An aspartate on one strand of ribonuclease H from Nothobranchius lay at the centre of the site studied here, where CDR3 of a 124-residue nanobody met it through both side-chain contact and backbone hydrogen bonding. All structures and effects on binding described below came from calculation rather than experiment.

Target sequence, possibly a single domain of the protein: MGLAACQHCSDDAIASVPPPSPPQTLLNHNHHYYDQSVCADLPTVYVDGSAFRHGPAPGAGVGVVWVDGDRRESQCYSLGERTSQFAEVAGIVIVLRGARDRGFRKLVICTDSDYTRLSFLCHLPSWKSNGFQTANRKPVKHEALFRACDILMTALDMHVYWRKVKGHSCAPSPEKELNDPGLF

Starting nanobody: QVQLVESGGGLVQPGGSLRLSCAASGFTSKIKRMAWFRQAPGKEREGVSWLSSYDDSTTYVDSVKDRFTISRHNANNTVYLQMNMLKPEDTAIYYCAATIYFLALLGNSKDAYWGQGTQVTVSS

A model of the two together, with the target as the first chain:
Amino acid sequence: MGLAACQHCSDDAIASVPPPSPPQTLLNHNHHYYDQSVCADLPTVYVDGSAFRHGPAPGAGVGVVWVDGDRRESQCYSLGERTSQFAEVAGIVIVLRGARDRGFRKLVICTDSDYTRLSFLCHLPSWKSNGFQTANRKPVKHEALFRACDILMTALDMHVYWRKVKGHSCAPSPEKELNDPGLF
Amino acid sequence: QVQLVESGGGLVQPGGSLRLSCAASGFTSKIKRMAWFRQAPGKEREGVSWLSSYDDSTTYVDSVKDRFTISRHNANNTVYLQMNMLKPEDTAIYYCAATIYFLALLGNSKDAYWGQGTQVTVSS
Repeated sequence: MGLAACQHCSDDAIASVPPPSPPQTLLNHNHHYYDQSVCADLPTVYVDGSAFRHGPAPGAGVGVVWVDGDRRESQCYSLGERTSQFAEVAGIVIVLRGARDRGFRKLVICTDSDYTRLSFLCHLPSWKSNGFQTANRKPVKHEALFRACDILMTALDMHVYWRKVKGHSCAPSPEKELNDPGLF
Repeated sequence: QVQLVESGGGLVQPGGSLRLSCAASGFTSKIKRMAWFRQAPGKEREGVSWLSSYDDSTTYVDSVKDRFTISRHNANNTVYLQMNMLKPEDTAIYYCAATIYFLALLGNSKDAYWGQGTQVTVSS
């Protein structure tokens, strides 16, 4: 990953004097930090992507828990042999499609993945402006997954509020998910 | 105690308009969705329009799309149904419903509070 700084542009952005632009809501219009005053009234989903090295079959998976008051709706997905970072971003694709199917235009995504959360909050605007390139002019890792998320959210004017959490209340069933070919 | 109070029903000629109101009170949890349903004589109650109170997104059945508009007053738990270009087949008792669950009222009436209904009659 070529870009590491949150809220700050690369050295390229510092070295140039771009023309004044409209409020930056257009560059990161769809992604927001968690704010309890707004988010208390939004639908909430917990997502965890992980990879397993041991057991009957190694692989990666995604657990998703939709929270609705005292109710929970859980799904588990198998991804085959993938990295945990792949599973974390693939989990976001899954969640955004689930939000579309539920008619949610605003939601809270709870994740323990700084990689995922900060990629969308801090890096996505710069990636969209440079064709998803790192500072070294290489493709952003998992570019296709990030593009899929952005296309869906832009088309539906969907808004995500990112909440950092420690673990979650749902874990994939290893036996069922290791035999599932996944959803992509 | 939870209460939904509907108003605005009545008799109207085809092509006319009516505006229904529903005031909700007594909820201790935030209302997540409000909806209008209707029941014509001899038929089952059917959904008409839905409003998700948390982001104001709206949905309509095809038969009323572009004729009916669901909306709410930002300061109140009051929802409205503006009904334009009314037809005799719109004649029904119209019910307001509200829920504290995001996924309730999507295709069923479980886990919802209901008003008593208001009659709409479109007569030619």

Residues were numbered sequentially along each chain, without an antibody numbering scheme. The central aspartate, target Asp68, was accompanied by Asp70 and Arg71. The site also included a loop bearing Asp41, Leu42 and Pro43, and a stretch running from helical Arg102 through Gly103, Phe104 and Arg105 to Lys106 on a strand. In each round, a script made one change to the incumbent, the best design up to that point.

## Round 1: Lys32Glu

Lys32Glu, in CDR1, was predicted to destabilize the complex, and the starting design remained the incumbent. The lysine had only grazed target Asp41, and the variant could not be placed reliably on the target. Reversing the charge beside an aspartate probably turned weak attraction into repulsion.

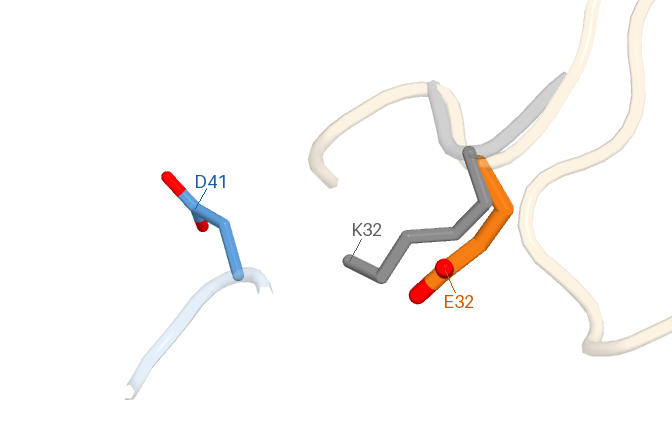
Lys32Glu near target Asp41, with the variant laid onto the earlier pose, the old side chain gray, the new one orange and target residues blue. Here and below, any dashes link polar atoms that lie close in one sampled model; only those that persist from model to model count as bonds in the text.

## Round 2: Tyr101Leu

Tyr101Leu, in CDR3, ranked worse and was discarded. The tyrosine had rested against target Asp68 and Arg71 while hydrogen bonding to Asp70. Leucine has neither a flat ring nor a polar tip, which may explain why the variant's binding mode was uncertain.

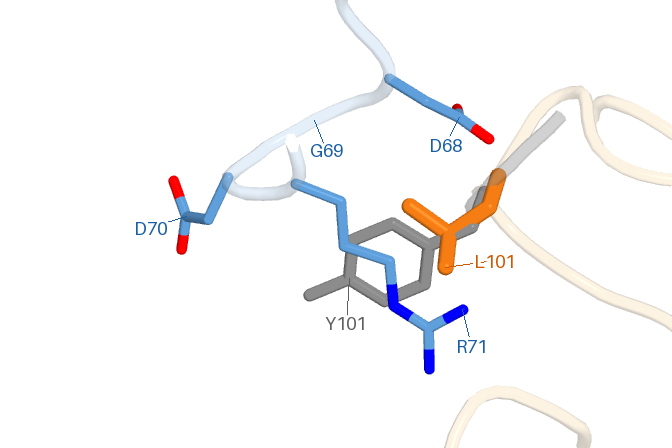
Tyr101Leu with target Asp68, Gly69, Asp70 and Arg71.

## Round 3: Lys32Arg

Lys32Arg was predicted to be beneficial, and this variant became the incumbent. Where lysine had brushed target Asp41, arginine brushed both Ala40 and Asp41. Its longer reach and broader charged group may suit this acidic spot, although such light contacts did not fully explain the gain.

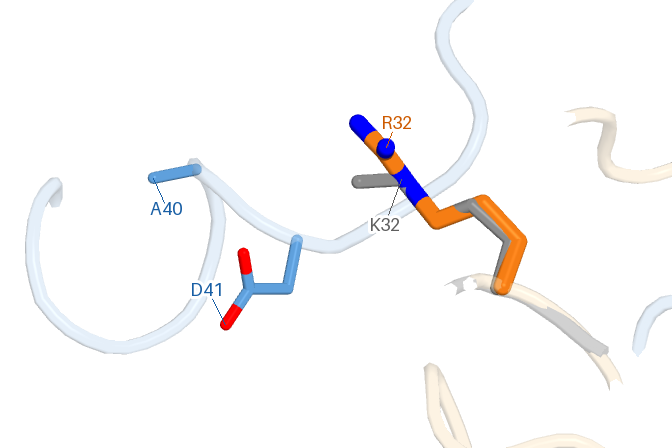
Lys32Arg with target Ala40 and Asp41.

## Round 4: Tyr101His

Tyr101His ranked far worse than the incumbent and was rejected. No dependable pose replaced the tyrosine's contacts with target Asp68, Asp70 and Arg71. Histidine is aromatic and can hydrogen bond, but it may have been too short to span these residues.

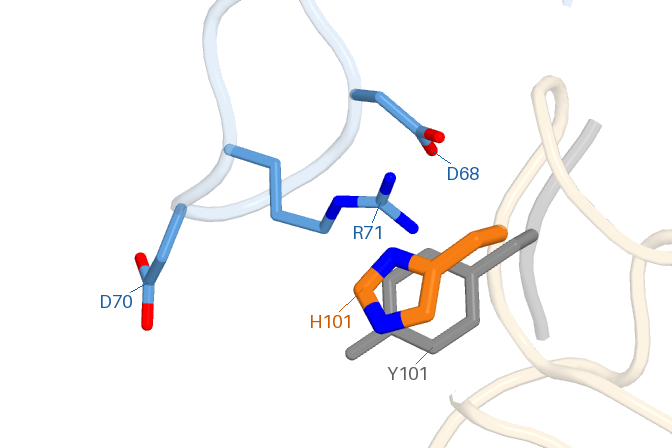
Tyr101His with target Asp68, Asp70 and Arg71.

## Round 5: Phe102Leu

Phe102Leu, in CDR3, was predicted to diminish binding and was not kept. The phenylalanine had nestled among target Asp41, Leu42, Pro43, Asp68 and Phe104, with a backbone hydrogen bond to Asp68. The variant's placement was doubtful, suggesting that a smaller hydrophobic group could not fill this space as the ring had.

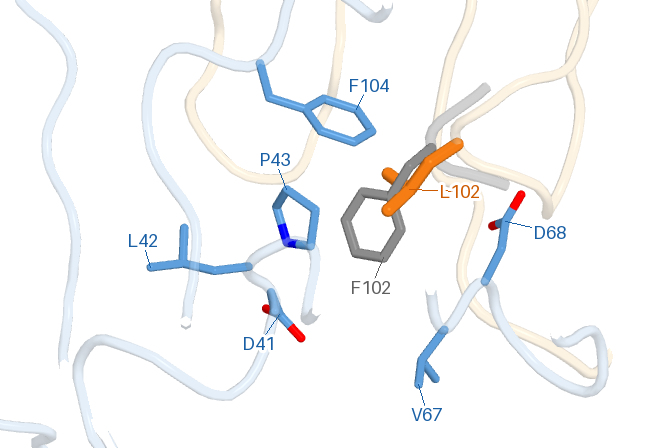
Phe102Leu among target Asp41, Leu42, Pro43, Val67, Asp68 and Phe104.

## Round 6: Arg33Glu

Arg33Glu, in CDR1, was predicted to be strongly deleterious, so the arginine stayed. It had made no persistent contact with the target, yet the variant lacked a well-defined pose. The contacts did not account for this result, though the altered charge may have mattered.

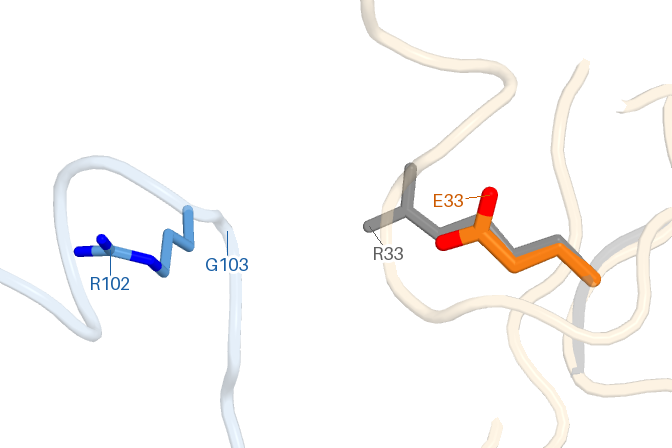
Arg33Glu near target Arg102 and Gly103, with the variant laid onto the earlier pose.

## Round 7: Asp55Thr

Asp55Thr, in CDR2, ranked worse and was set aside. The aspartate had lain against target Lys106, whereas threonine held no lasting contact. A negative charge probably suited the basic surroundings of target Arg105 and Lys106 better than a neutral side chain.

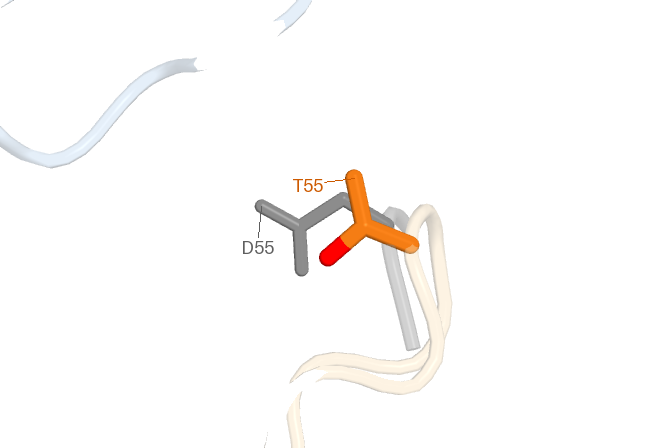
Asp55Thr, with the old binder laid onto the new pose and no target residue close enough to be drawn.

## Round 8: Arg32His

Arg32His was predicted to destabilize the complex greatly, leaving the incumbent in place. The arginine's light touch on target Ala40 and Asp41 gave way to an unresolved binding mode. Histidine is shorter and mostly uncharged, so this result, like those with glutamate and lysine, pointed to a preference for a long, positive side chain.

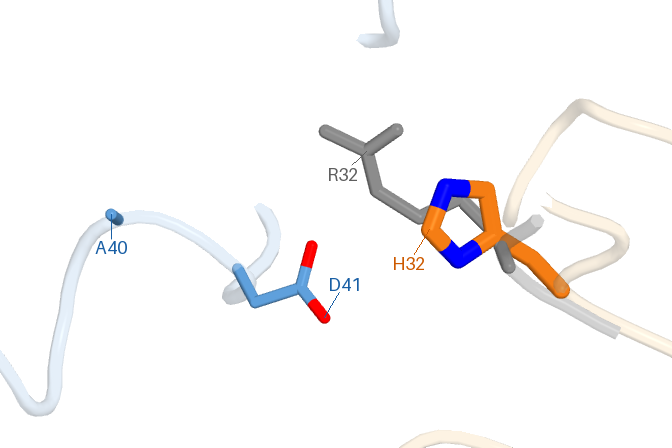
Arg32His with target Ala40 and Asp41.

## Round 9: Phe102Ile

Phe102Ile ranked far worse and was dropped. The ring had bridged target Asp41, Leu42 and Pro43 on one hand and Asp68 and Phe104 on the other; with isoleucine, no trustworthy arrangement emerged. Like leucine, it lacks a broad aromatic face, and its branching near the backbone may have fitted even less well.

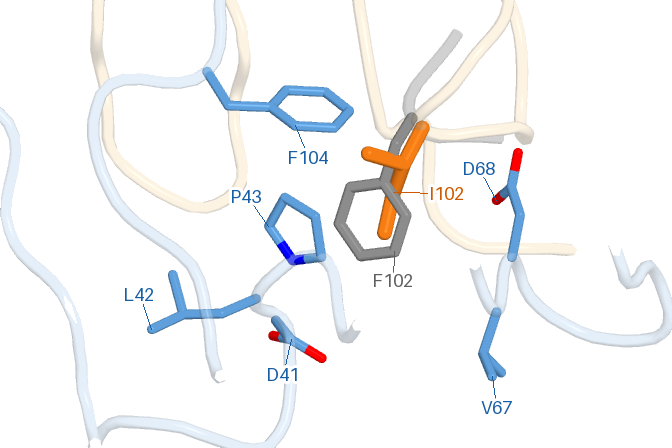
Phe102Ile among target Asp41, Leu42, Pro43, Val67, Asp68 and Phe104.

## Round 10: Tyr101Arg

Tyr101Arg was predicted to diminish binding sharply and was not adopted. The variant could not be positioned with confidence. Arginine might pair with target Asp68 or Asp70, but it would also bring a positive charge toward target Arg71, against which the neutral tyrosine had rested.

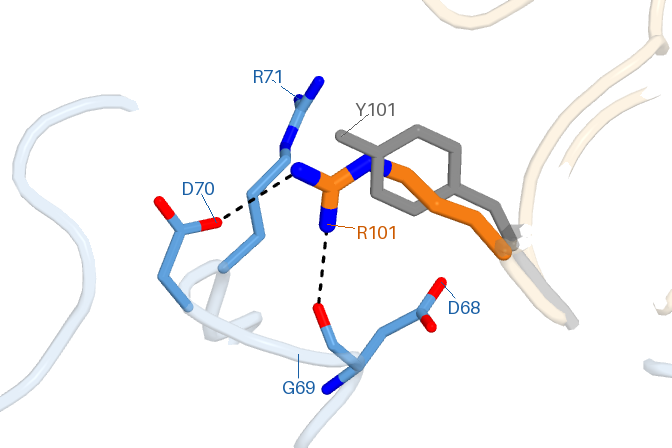
Tyr101Arg with target Asp68, Gly69, Asp70 and Arg71.

## Round 11: Tyr54Phe

Tyr54Phe, in CDR2, was predicted to stabilize the complex and was carried forward with Arg32. In the incumbent, the tyrosine had leaned on target Pro43 alone; phenylalanine also reached target Phe104. Elsewhere, binder Arg32 gained a salt bridge with target Asp41, while binder Arg33 and Asp55 gained hydrogen bonds to the backbone of target Arg102 and Lys106, respectively. Removing the hydroxyl may have let the ring settle onto this nonpolar patch, drawing the neighbouring residues closer.

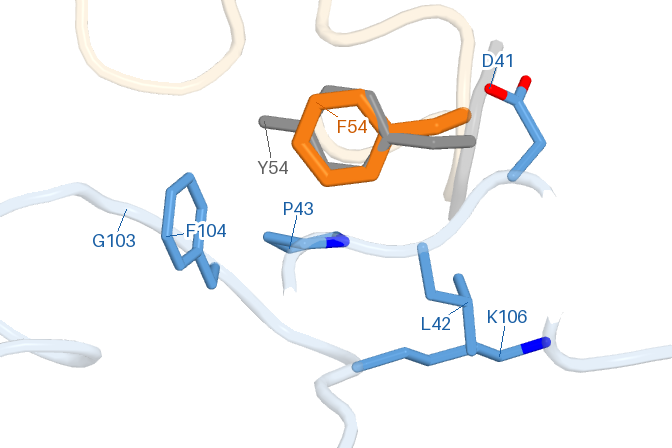
Tyr54Phe with target Asp41, Leu42, Pro43, Gly103, Phe104 and Lys106.

## Round 12: Leu103Gly

Leu103Gly, in CDR3, was predicted to boost binding greatly and joined Arg32 and Phe54 in the incumbent. The leucine had pressed against target Trp66, Asp68, Glu73, Arg102 and Phe104. Glycine gave up that packing but kept the backbone hydrogen bond to Asp68, and binder Arg33 gained a hydrogen bond to the backbone of the target's own Gly103. The leucine may have been crowding the interface, or glycine may have allowed a more relaxed loop conformation.

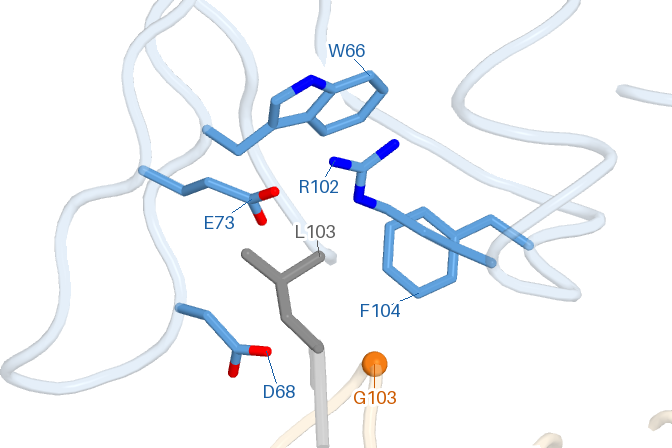
Leu103Gly with target Trp66, Asp68, Glu73, Arg102 and Phe104.

## Round 13: Tyr101Arg

Tyr101Arg, now made in the design carrying Phe54 and Gly103, again ranked far worse and was rejected. Like tyrosine, the arginine lay against target Asp68 and Arg71; it also formed a salt bridge with Asp70 and a hydrogen bond to the Asp68 backbone. However, its charge sat close to that of target Arg71, and binder Arg33 lost its bond to the backbone of target Gly103. These costs apparently outweighed the new polar contacts.

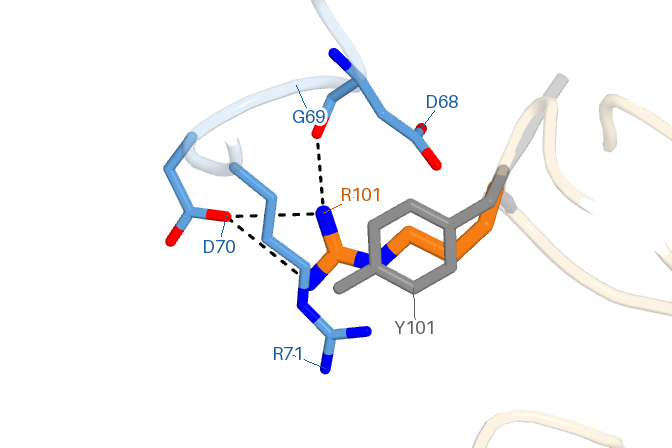
Tyr101Arg with target Asp68, Gly69, Asp70 and Arg71.

## Round 14: Asp55Leu

Asp55Leu was predicted to be highly deleterious, and the incumbent stood. By this stage the aspartate lay against target Arg105 and Lys106 and hydrogen bonded to the Arg105 backbone. The leucine variant had no convincing pose. Like threonine it removed the negative charge, and its side chain could offer no hydrogen bond at all.

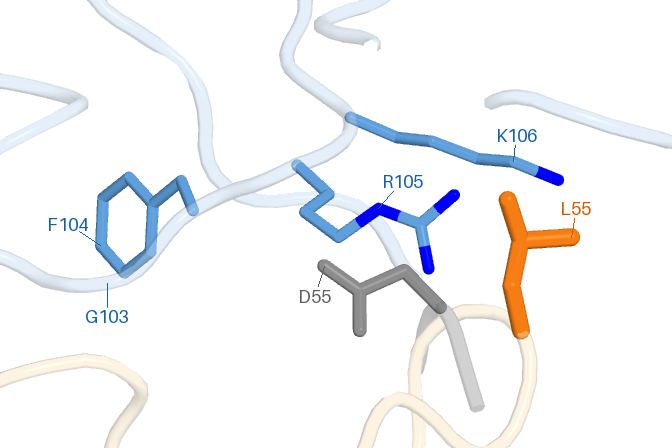
Asp55Leu near target Gly103, Phe104, Arg105 and Lys106, with the variant laid onto the earlier pose.

## Round 15: Tyr101Glu

Tyr101Glu was predicted to destabilize the complex severely and was discarded. The tyrosine's packing and hydrogen bond gave way to an uncertain placement. Glutamate could complement target Arg71 but was probably repelled by Asp68 and Asp70. Taken together, the substitutions here suggested that this mixed-charge surface preferred a long, neutral aromatic residue with a polar tip.

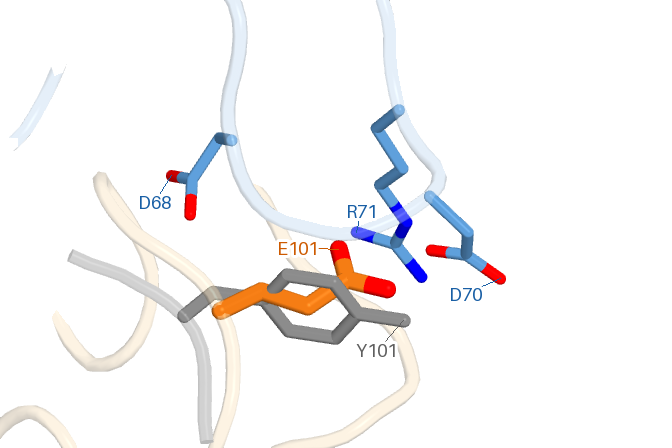
Tyr101Glu near target Asp68, Asp70 and Arg71, with the variant laid onto the earlier pose.

## Round 16: Arg33Gly

Arg33Gly ranked far worse and was not retained. The arginine had been hydrogen bonding to the backbone of target Arg102 and Gly103, and without it the complex was poorly defined. Neither glycine nor glutamate has a side chain that can donate such bonds, although glutamate had fared badly before they appeared, hinting at a further role for the arginine's charge or shape.

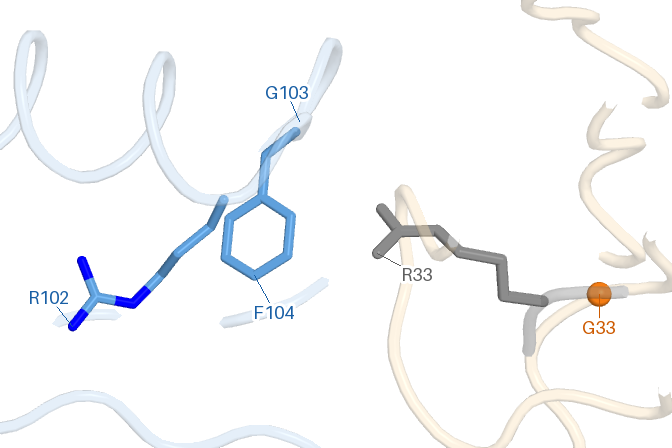
Arg33Gly with target Arg102, Gly103 and Phe104.

## The resulting design

The best design, reached in round 12, carried Lys32Arg + Tyr54Phe + Leu103Gly. It ranked far better than the starting nanobody, and its interface was predicted with confidence.

Final nanobody: QVQLVESGGGLVQPGGSLRLSCAASGFTSKIRRMAWFRQAPGKEREGVSWLSSFDDSTTYVDSVKDRFTISRHNANNTVYLQMNMLKPEDTAIYYCAATIYFGALLGNSKDAYWGQGTQVTVSS

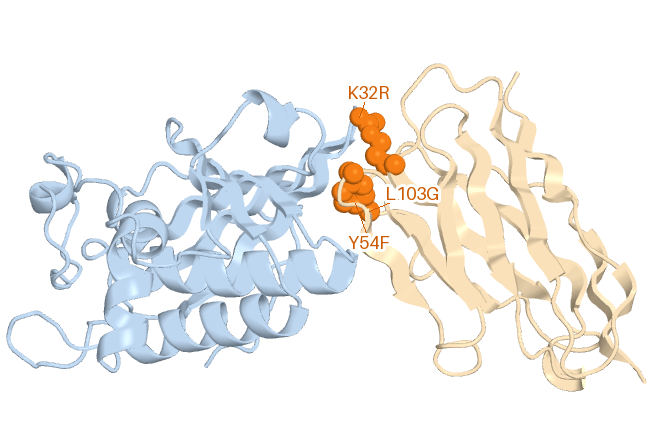
The whole final complex, with the target pale blue, the binder pale orange and the side chains that differ from the start as orange spheres.

The predictions favored an aromatic core: binder Tyr101 across target Asp68, Asp70 and Arg71, binder Phe102 among target Leu42, Pro43 and Phe104, and binder Phe54 against Pro43 and Phe104. At binder position 103 they preferred glycine to leucine, with the backbone hydrogen bond to target Asp68 preserved. Around this core they favored Arg32 facing target Asp41, Arg33 reaching the target backbone at Arg102 and Gly103, and Asp55 beside target Arg105 and Lys106. Binder Lys30 and Asp111 formed salt bridges with target Asp41 and Arg71, respectively, while binder Ser57 and Leu106 touched target Arg105 and Arg102, but these positions were never varied.

On the binder, the predictions argued against aliphatic replacements for the rings at 101 and 102, histidine or either charge at 101, loss of the positive side chains at 32 and 33, and loss of the acid at 55. Extra contacts were no guarantee of a better rank, particularly when they came with added bulk or placed like charges together.